# Side-chain changes in a nanobody designed against a Peptoniphilus PF11148 family protein

The site on this PF11148 family protein from Peptoniphilus combines a strand, a helix and an irregular loop. A binder must cover aromatic and aliphatic side chains while satisfying the backbone groups and charges among them. All structures and binding outcomes described here come from computation, and none is a measurement.

Target sequence: MITKRSVRFRLKDETAKVFSVTFDNPKEDIKQADIAAFNSFVMENDIFRPYGAKVASLVGAELVTVTRTDIK

Starting nanobody (VHH): QVQLVESGGGLVQAGGSLRLSCTASGYTFNPDGTAWYRQAPGKERELVAAISYDDSTKYADSVKGRFTISRDNTKNTVSLQMDSLKPEDTAVYYCNAILRDTRTGTFHGFWGQGTQVTVSS

Predicted starting complex, target first:
């Protein structure tokens, strides 16, 4: 059995381009403080411009879990 | 398969110094942005310092003039030099980074596990 967990943040820049930042294999459950810190990092402090434009909004955040079970 | 590892924490007397390091384990990734956060018991996690891919920097008001964030681009290492430490700086310090995955063109965020910094009075 293989289990994979990730958190995906969906973002939009000031030109309305949408993109995602994914955190793979988080050690523990994501807390509101982690979301707030990420939001501060990318939006309030403007230190990440993947396409040249400022990040304008957090569109969403989701926990993604993948579970695999052998079929015999 | 990229991991962030923090190091350099410990116990130090007020007025002392520590140097924290944040190292990415995957050579195929270059960070687009890196920040240090800290969280003291019973308090919210706060930004301490950040450095962008173009080496511009930002600092929390409480650490300006005492802390210096720097990057070694040849090793994908980001360091936080902490001087003139105060008991109020006692916290778990976390490294956070955003990297572009050159295989897929996607962005990946990483949180470190944290390193304890304790400043005794």
């Amino acid at each position: 059995m293989i289990t994979k967990r990730s958190v995906r943040f969906r973002l939009k820049d000031e030109t309305a381009k949408v993109f995602s930042v994914t955190f793979d294999n988080p050690k523990e459950d994501i807390k509101q403080a982690d979301i707030a810190a990420f939001n501060s990092f990318v939006m309030e402090n403007d230190i990440f411009r993947p396409y040249g434009a400022k990040v304008a909004s957090l569109v969403g955040a989701e926990l993604v879990t993948v579970t695999r079970t052998d079929i015999k | 398969q990229v991991q962030l590892v923090e190091s350099g924490g410990g116990l130090v007397q007020a007025g002392g110094s520590l140097r924290l390091s944040c190292t990415a384990s995957g050579y195929t990734f270059n960070p687009d942005g890196t920040a240090w956060y800290r969280q003291a018991p019973g308090k919210e996690r706060e930004l301490v310092a950040a450095i962008s891919y173009d080496d511009s920097t930002k600092y929390a008001d409480s650490v300006k003039g005492r802390f210096t964030i720097s990057r070694d681009n040849t090793k994908n290492t980001v360091s936080l030099q902490m001087d003139s430490l105060k008991p109020e700086d006692t916290a778990v310090y976390y490294c956070n980074a955003i990297l572009r995955d050159t295989r897929t063109g996607t962005f990946h965020g990483f949180w470190g596990q944290g390193t304890q910094v304790t400043v005794s009075s």

Numbering is sequential along each chain, rather than by an antibody scheme. A script chooses the changes, all in the binder, and each mutant is built from and compared with the incumbent, the best design so far.

## 1. p.Ala50Val

Modelled with the target, the p.Ala50Val mutant seems no different as a binder. In CDR2, Ala50 rests against target Ile47, which the larger valine only grazes. Binder Tyr53 gains contacts with target Phe48 and Arg49, but others lapse, and alanine stays.

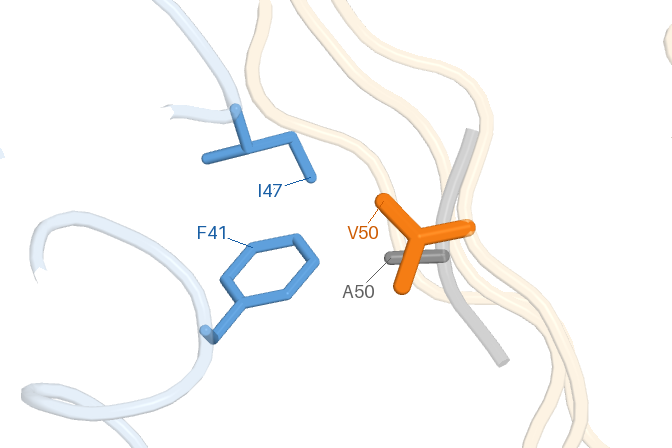
p.Ala50Val near target Phe41 and Ile47, with the old side chain gray, the new one orange and target residues blue. Only one of the repeated predictions is pictured each time, with dashes for its possible hydrogen bonds; the text goes by what most predictions agree on, which may be fewer bonds.

## 2. p.Phe107Leu

The computed binding call for p.Phe107Leu is a gain. In CDR3, Phe107 lies against target Val21, Phe48, Pro50 and Tyr51. Leucine gives up Phe48 and Tyr51, reaches Phe19 and keeps the backbone hydrogen bond to target Thr22. A branched aliphatic group may fit beside this strand better than a flat ring. Leu107 is carried forward.

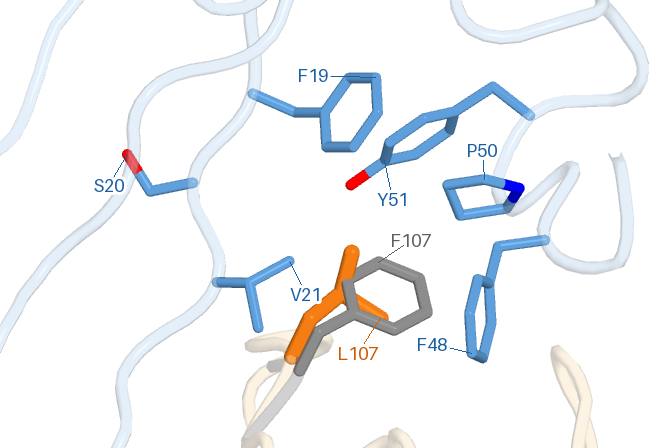
p.Phe107Leu with target Phe19, Val21, Phe48, Pro50 and Tyr51.

## 3. p.Ile98Thr

p.Ile98Thr makes predicted binding far weaker. Ile98 of CDR3 sits against target Val21 and Phe48, whereas the mutant cannot be placed reliably. Threonine plausibly brings a hydroxyl into a nonpolar patch with no partner for it. Isoleucine stays.

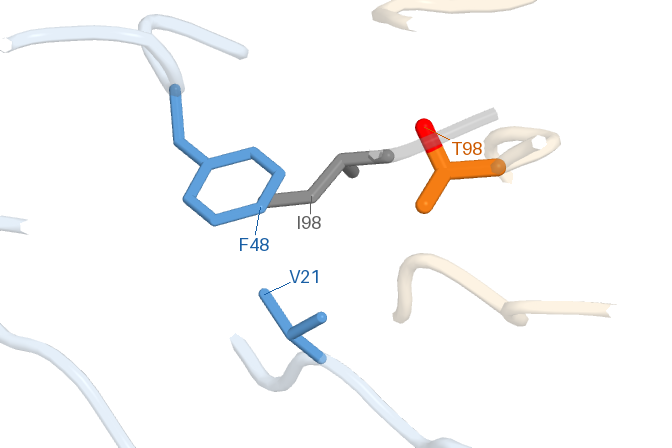
p.Ile98Thr with target Val21 and Phe48.

## 4. p.Ile98Val

The modelled complex bearing p.Ile98Val is likely about as tight as the incumbent's. Valine keeps target Val21 and Phe48 and also meets Phe41. Since valine and threonine are similar in shape, the preceding loss probably reflects polarity more than size. The incumbent stands.

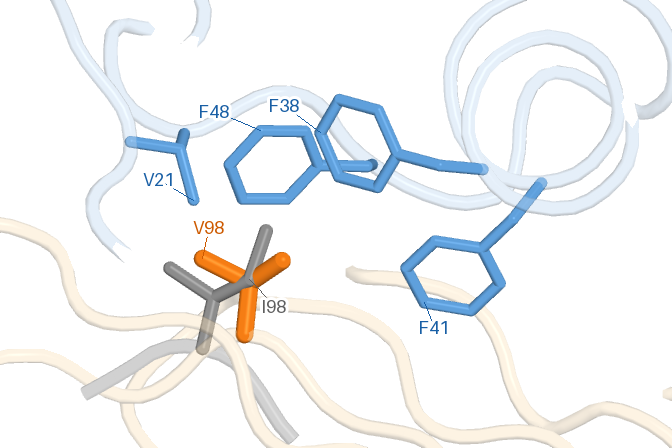
p.Ile98Val with target Val21, Phe38, Phe41 and Phe48.

## 5. p.Gly33Trp/p.Ala50Leu

With p.Gly33Trp/p.Ala50Leu, predicted recognition of the target is far poorer. Gly33 of CDR1 only brushes target Ile47 and Phe48, and Ala50 also faces Ile47. No dependable pose emerges once both are enlarged. Crowding is plausible, but neither change can be blamed separately, and both are dropped.

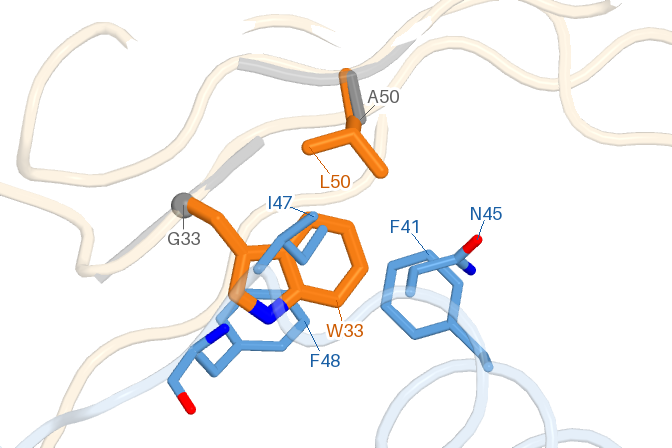
p.Gly33Trp/p.Ala50Leu laid onto the earlier design's pose, with target Phe41, Asn45, Ile47 and Phe48.

## 6. p.Ala50Tyr

The modelled p.Ala50Tyr mutant appears to be a much weaker binder. Alanine's methyl group meets target Ile47, while tyrosine leaves the binding mode uncertain. The space seems to admit valine but not a phenol ring, so Ala50 remains.

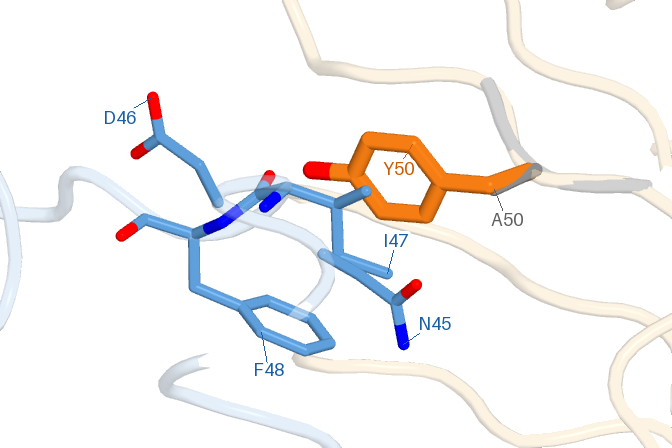
p.Ala50Tyr laid onto the earlier design's pose, with target Asn45, Asp46, Ile47 and Phe48.

## 7. p.Gly109Ala

For p.Gly109Ala, the predicted binding call is a gain. This CDR3 position keeps its backbone hydrogen bond to target Thr22, and the added methyl group reaches target Phe23 and Phe38. Binder Asn96 also comes to lie against target Phe41. Alanine may fill a small hollow while restraining the backbone, and it joins the incumbent.

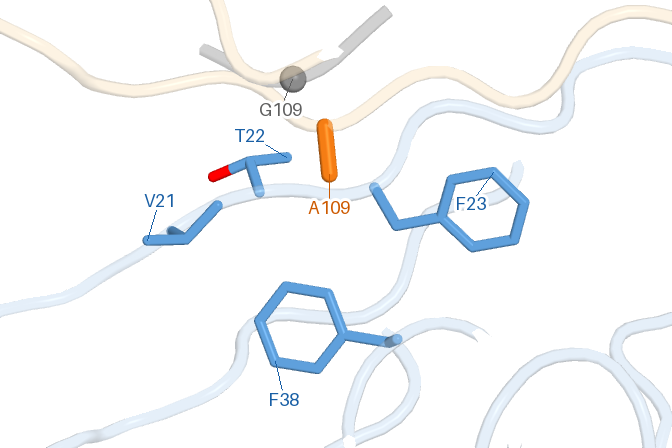
p.Gly109Ala with target Val21, Thr22, Phe23 and Phe38.

## 8. p.Ser52Asn

p.Ser52Asn is expected to weaken binding. Ser52 of CDR2 touches target Ile47, and asparagine keeps that contact while adding a hydrogen bond to the Ile47 backbone. The contacts do not explain the loss. Serine is retained.

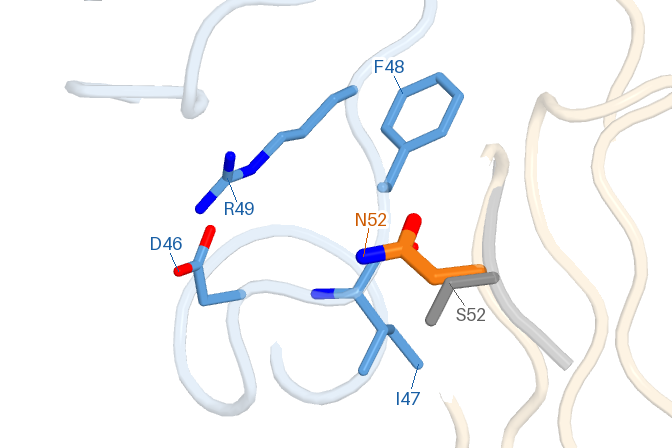
p.Ser52Asn with target Asp46, Ile47, Phe48 and Arg49.

## 9. p.Asp32Glu/p.Ser52Asn

The computed complex with p.Asp32Glu/p.Ser52Asn is likely looser than the incumbent's. Glutamate in CDR1 lies against target Phe48 as aspartate does, and Asn52 touches target Ile47, here without the hydrogen bond. The result resembles that of p.Ser52Asn alone, and the pair is set aside.

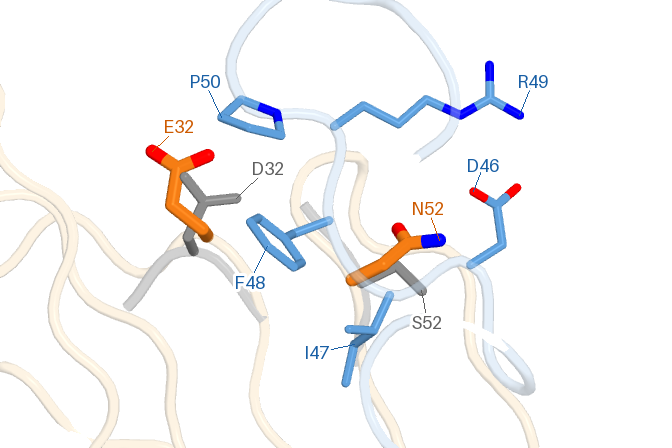
p.Asp32Glu/p.Ser52Asn with target Asp46, Ile47, Phe48, Arg49 and Pro50.

## 10. p.Gly33Leu

In the p.Gly33Leu mutant, predicted recognition improves. Glycine scarcely reaches target Phe41 and Ile47, whereas leucine nestles against both, along with Asn45 and Phe48, apparently filling a largely nonpolar gap. Binder Tyr37 and Lys58 gain hydrogen bonds to target Glu44, although Ala50 loses touch with Ile47. Leu33 is adopted.

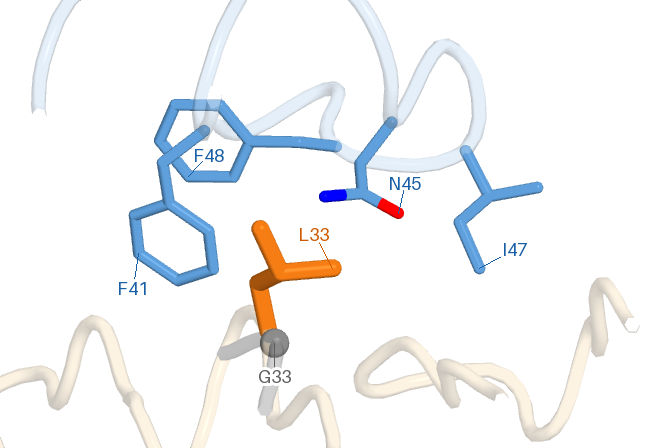
p.Gly33Leu with target Phe41, Asn45, Ile47 and Phe48.

## 11. p.Ile98Tyr

Modelled in complex, the p.Ile98Tyr mutant looks far weaker as a binder. Ile98 now sits among target Val21, Phe41 and Phe48, and tyrosine yields no trustworthy placement. Its bulk, its hydroxyl or both probably conflict with this cluster. Ile98 stays.

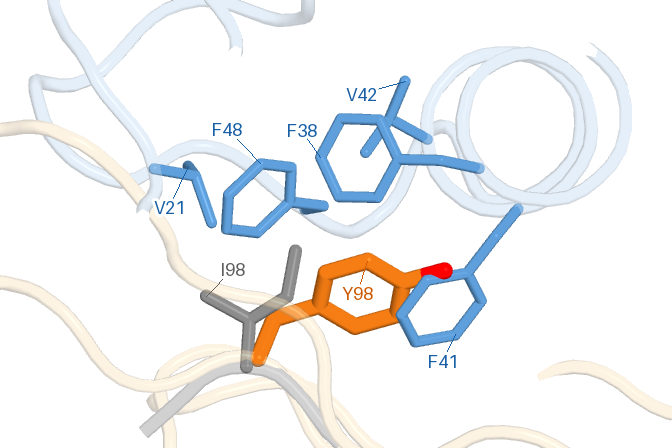
p.Ile98Tyr laid onto the earlier design's pose, with target Val21, Phe38, Phe41, Val42 and Phe48.

## 12. p.Ser52Asn/p.Ser56Asp

The predicted binding call for p.Ser52Asn/p.Ser56Asp is a gain. Both CDR2 serines touch target Ile47 in the incumbent. Asn52 adds a hydrogen bond to that residue's backbone, while Asp56 trades the contact for a salt bridge with target Arg49. Charge pairing is an attractive explanation, given the earlier losses with Asn52. However, Asp56 is not tested alone, and Leu33 has since altered the surroundings. Both changes are carried forward.

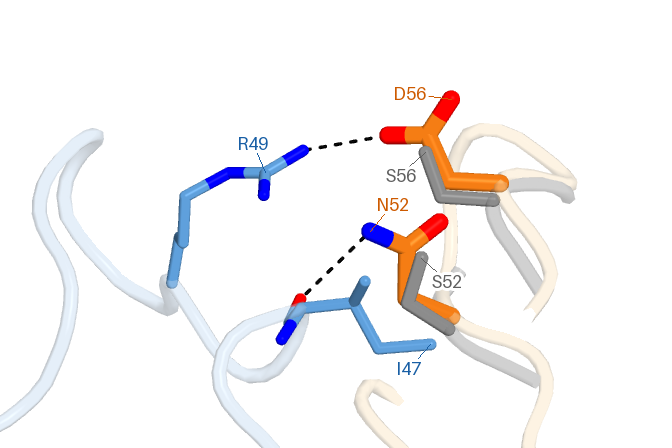
p.Ser52Asn/p.Ser56Asp with target Ile47 and Arg49.

## 13. p.Leu107Pro

p.Leu107Pro makes computed binding much weaker. Proline keeps target Val21 and a backbone hydrogen bond to Thr22, but loses Phe19 and Pro50. Its short reach and constrained backbone probably suit this strand edge poorly. Leucine is kept.

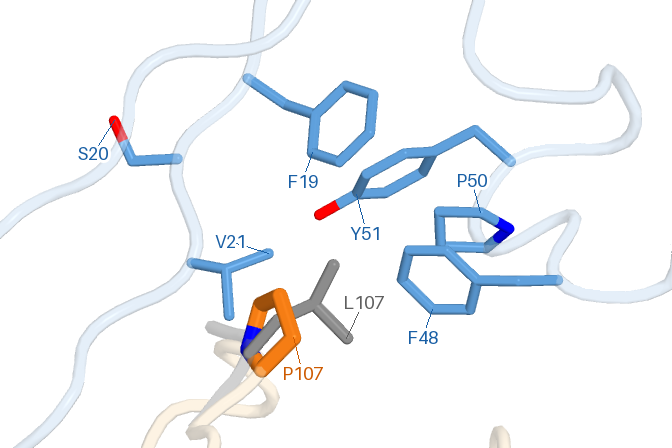
p.Leu107Pro with target Phe19, Val21, Phe48, Pro50 and Tyr51.

## 14. p.Asn30Ile

The modelled complex bearing p.Asn30Ile is likely about as tight as the incumbent's. Neither residue at this CDR1 position contacts the target consistently, although nearby binder Asp32 shifts from target Phe48 to Pro50. The added hydrophobic surface has no evident partner, and Asn30 remains.

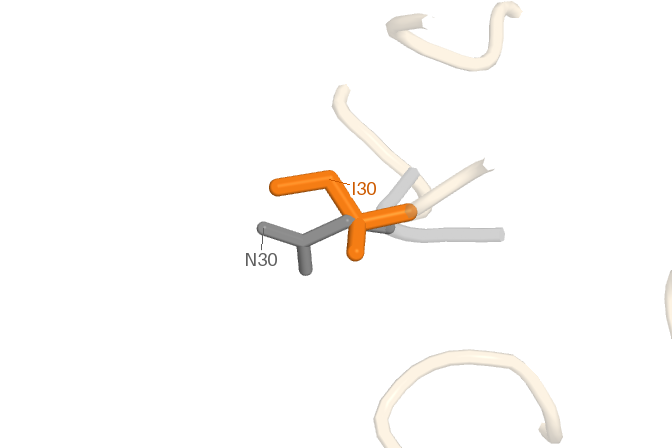
p.Asn30Ile, with no target residue close enough to draw.

## 15. p.Thr28Ser

With p.Thr28Ser, predicted recognition is about equal to the incumbent's. The methyl group removed from CDR1 has no lasting target contact to lose. A hydrogen bond appears between binder His108 and target Asp24 without evident benefit, and Thr28 stays.

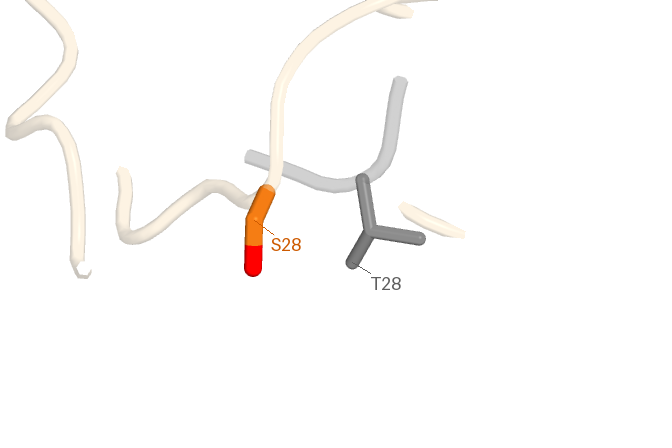
p.Thr28Ser, with no target residue within drawing range.

## 16. p.Asp32Glu

The modelled p.Asp32Glu mutant is seemingly no different as a binder. The longer side chain keeps target Phe48 and adds Pro50, and binder Arg100 gains a hydrogen bond to target Tyr51. Neither acid forms a salt bridge to the target here, which may explain why length matters little. Asp32 is retained.

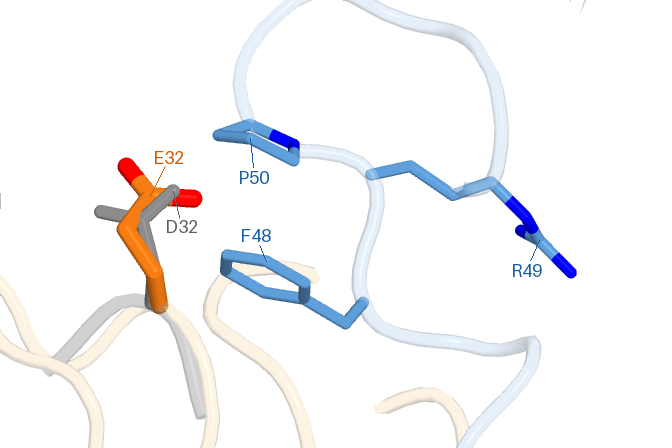
p.Asp32Glu with target Phe48, Arg49 and Pro50.

## 17. p.Thr106Asp

The computed binding call for p.Thr106Asp is essentially no change. This CDR3 position has no persistent target contact before or after, so the new charge presumably faces solvent. Binder His108 gains contacts with target Thr22 and Asp24, but the incumbent stands.

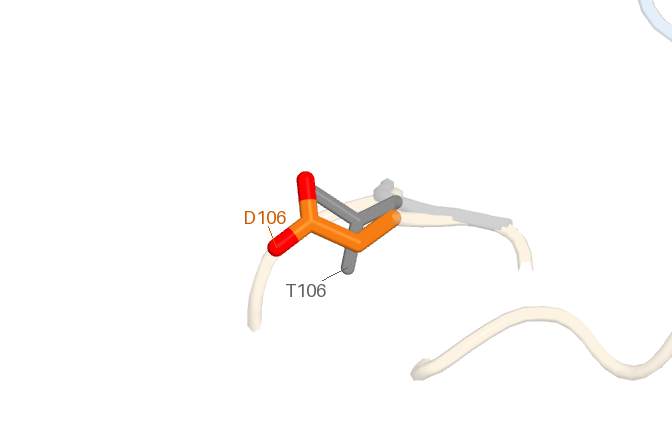
p.Thr106Asp, with no target residue near enough to show.

## 18. p.Asn30Ile/p.Thr106Asp

Together, p.Asn30Ile/p.Thr106Asp leave predicted binding about the same. Neither position engages the target steadily. The new contacts of binder Asp32 and His108 echo those in the single mutants, and neither change is kept.

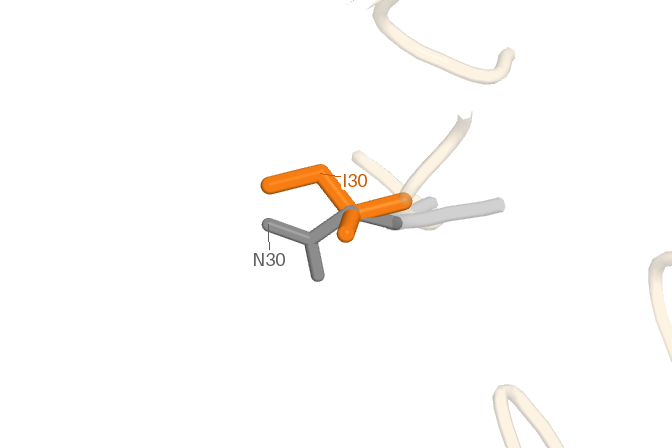
The p.Asn30Ile change of this pair, with no target residue close enough to draw.

## The resulting design

The best design is p.Gly33Leu/p.Ser52Asn/p.Ser56Asp/p.Phe107Leu/p.Gly109Ala. It is predicted to bind far better than the starting nanobody, and its interface is modelled with confidence.

Final sequence: QVQLVESGGGLVQAGGSLRLSCTASGYTFNPDLTAWYRQAPGKERELVAAINYDDDTKYADSVKGRFTISRDNTKNTVSLQMDSLKPEDTAVYYCNAILRDTRTGTLHAFWGQGTQVTVSS

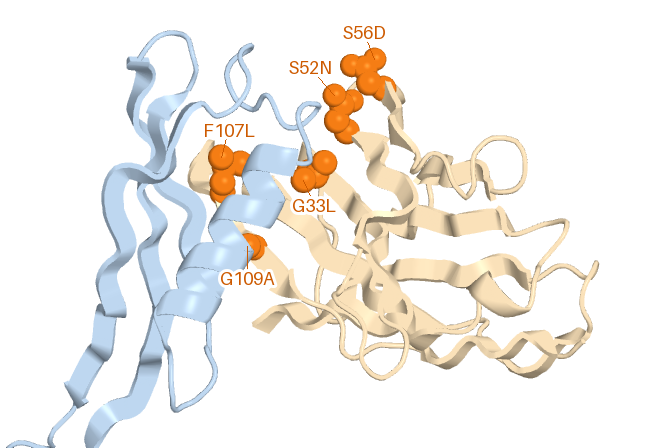
The whole final complex, with the target pale blue, the binder pale orange and side chains that differ from the start as orange spheres.

## What the target asks of a binder

The predictions favor medium-sized aliphatic side chains at the center of the interface. Binder Leu33 and Ile98 share target Phe41 and Phe48, with valine an acceptable alternative at 98, and Leu107 covers target Phe19, Val21 and Pro50. The backbones of binder residues 107 and 109 pair with target Thr22. Alanine is preferred to glycine at 109, although its side-chain contacts do not persist in the final model. Framework Tyr37 and Trp111 add aromatic packing against the target helix.

At the polar rim, the models favor Asn52 and Asp56 together, bonding to the target's Ile47 backbone and Arg49 respectively. Binder Lys58 pairs with target Asp46, and Arg100 bonds to the target's Pro50 backbone, though neither position is varied.

The predictions argue against threonine or tyrosine at binder position 98, tyrosine at 50, Trp33 combined with Leu50, proline at 107 and, at least in the Gly33 background, Asn52 without Asp56. The changes tried at 28, 30, 32 and 106 make little difference to predicted binding.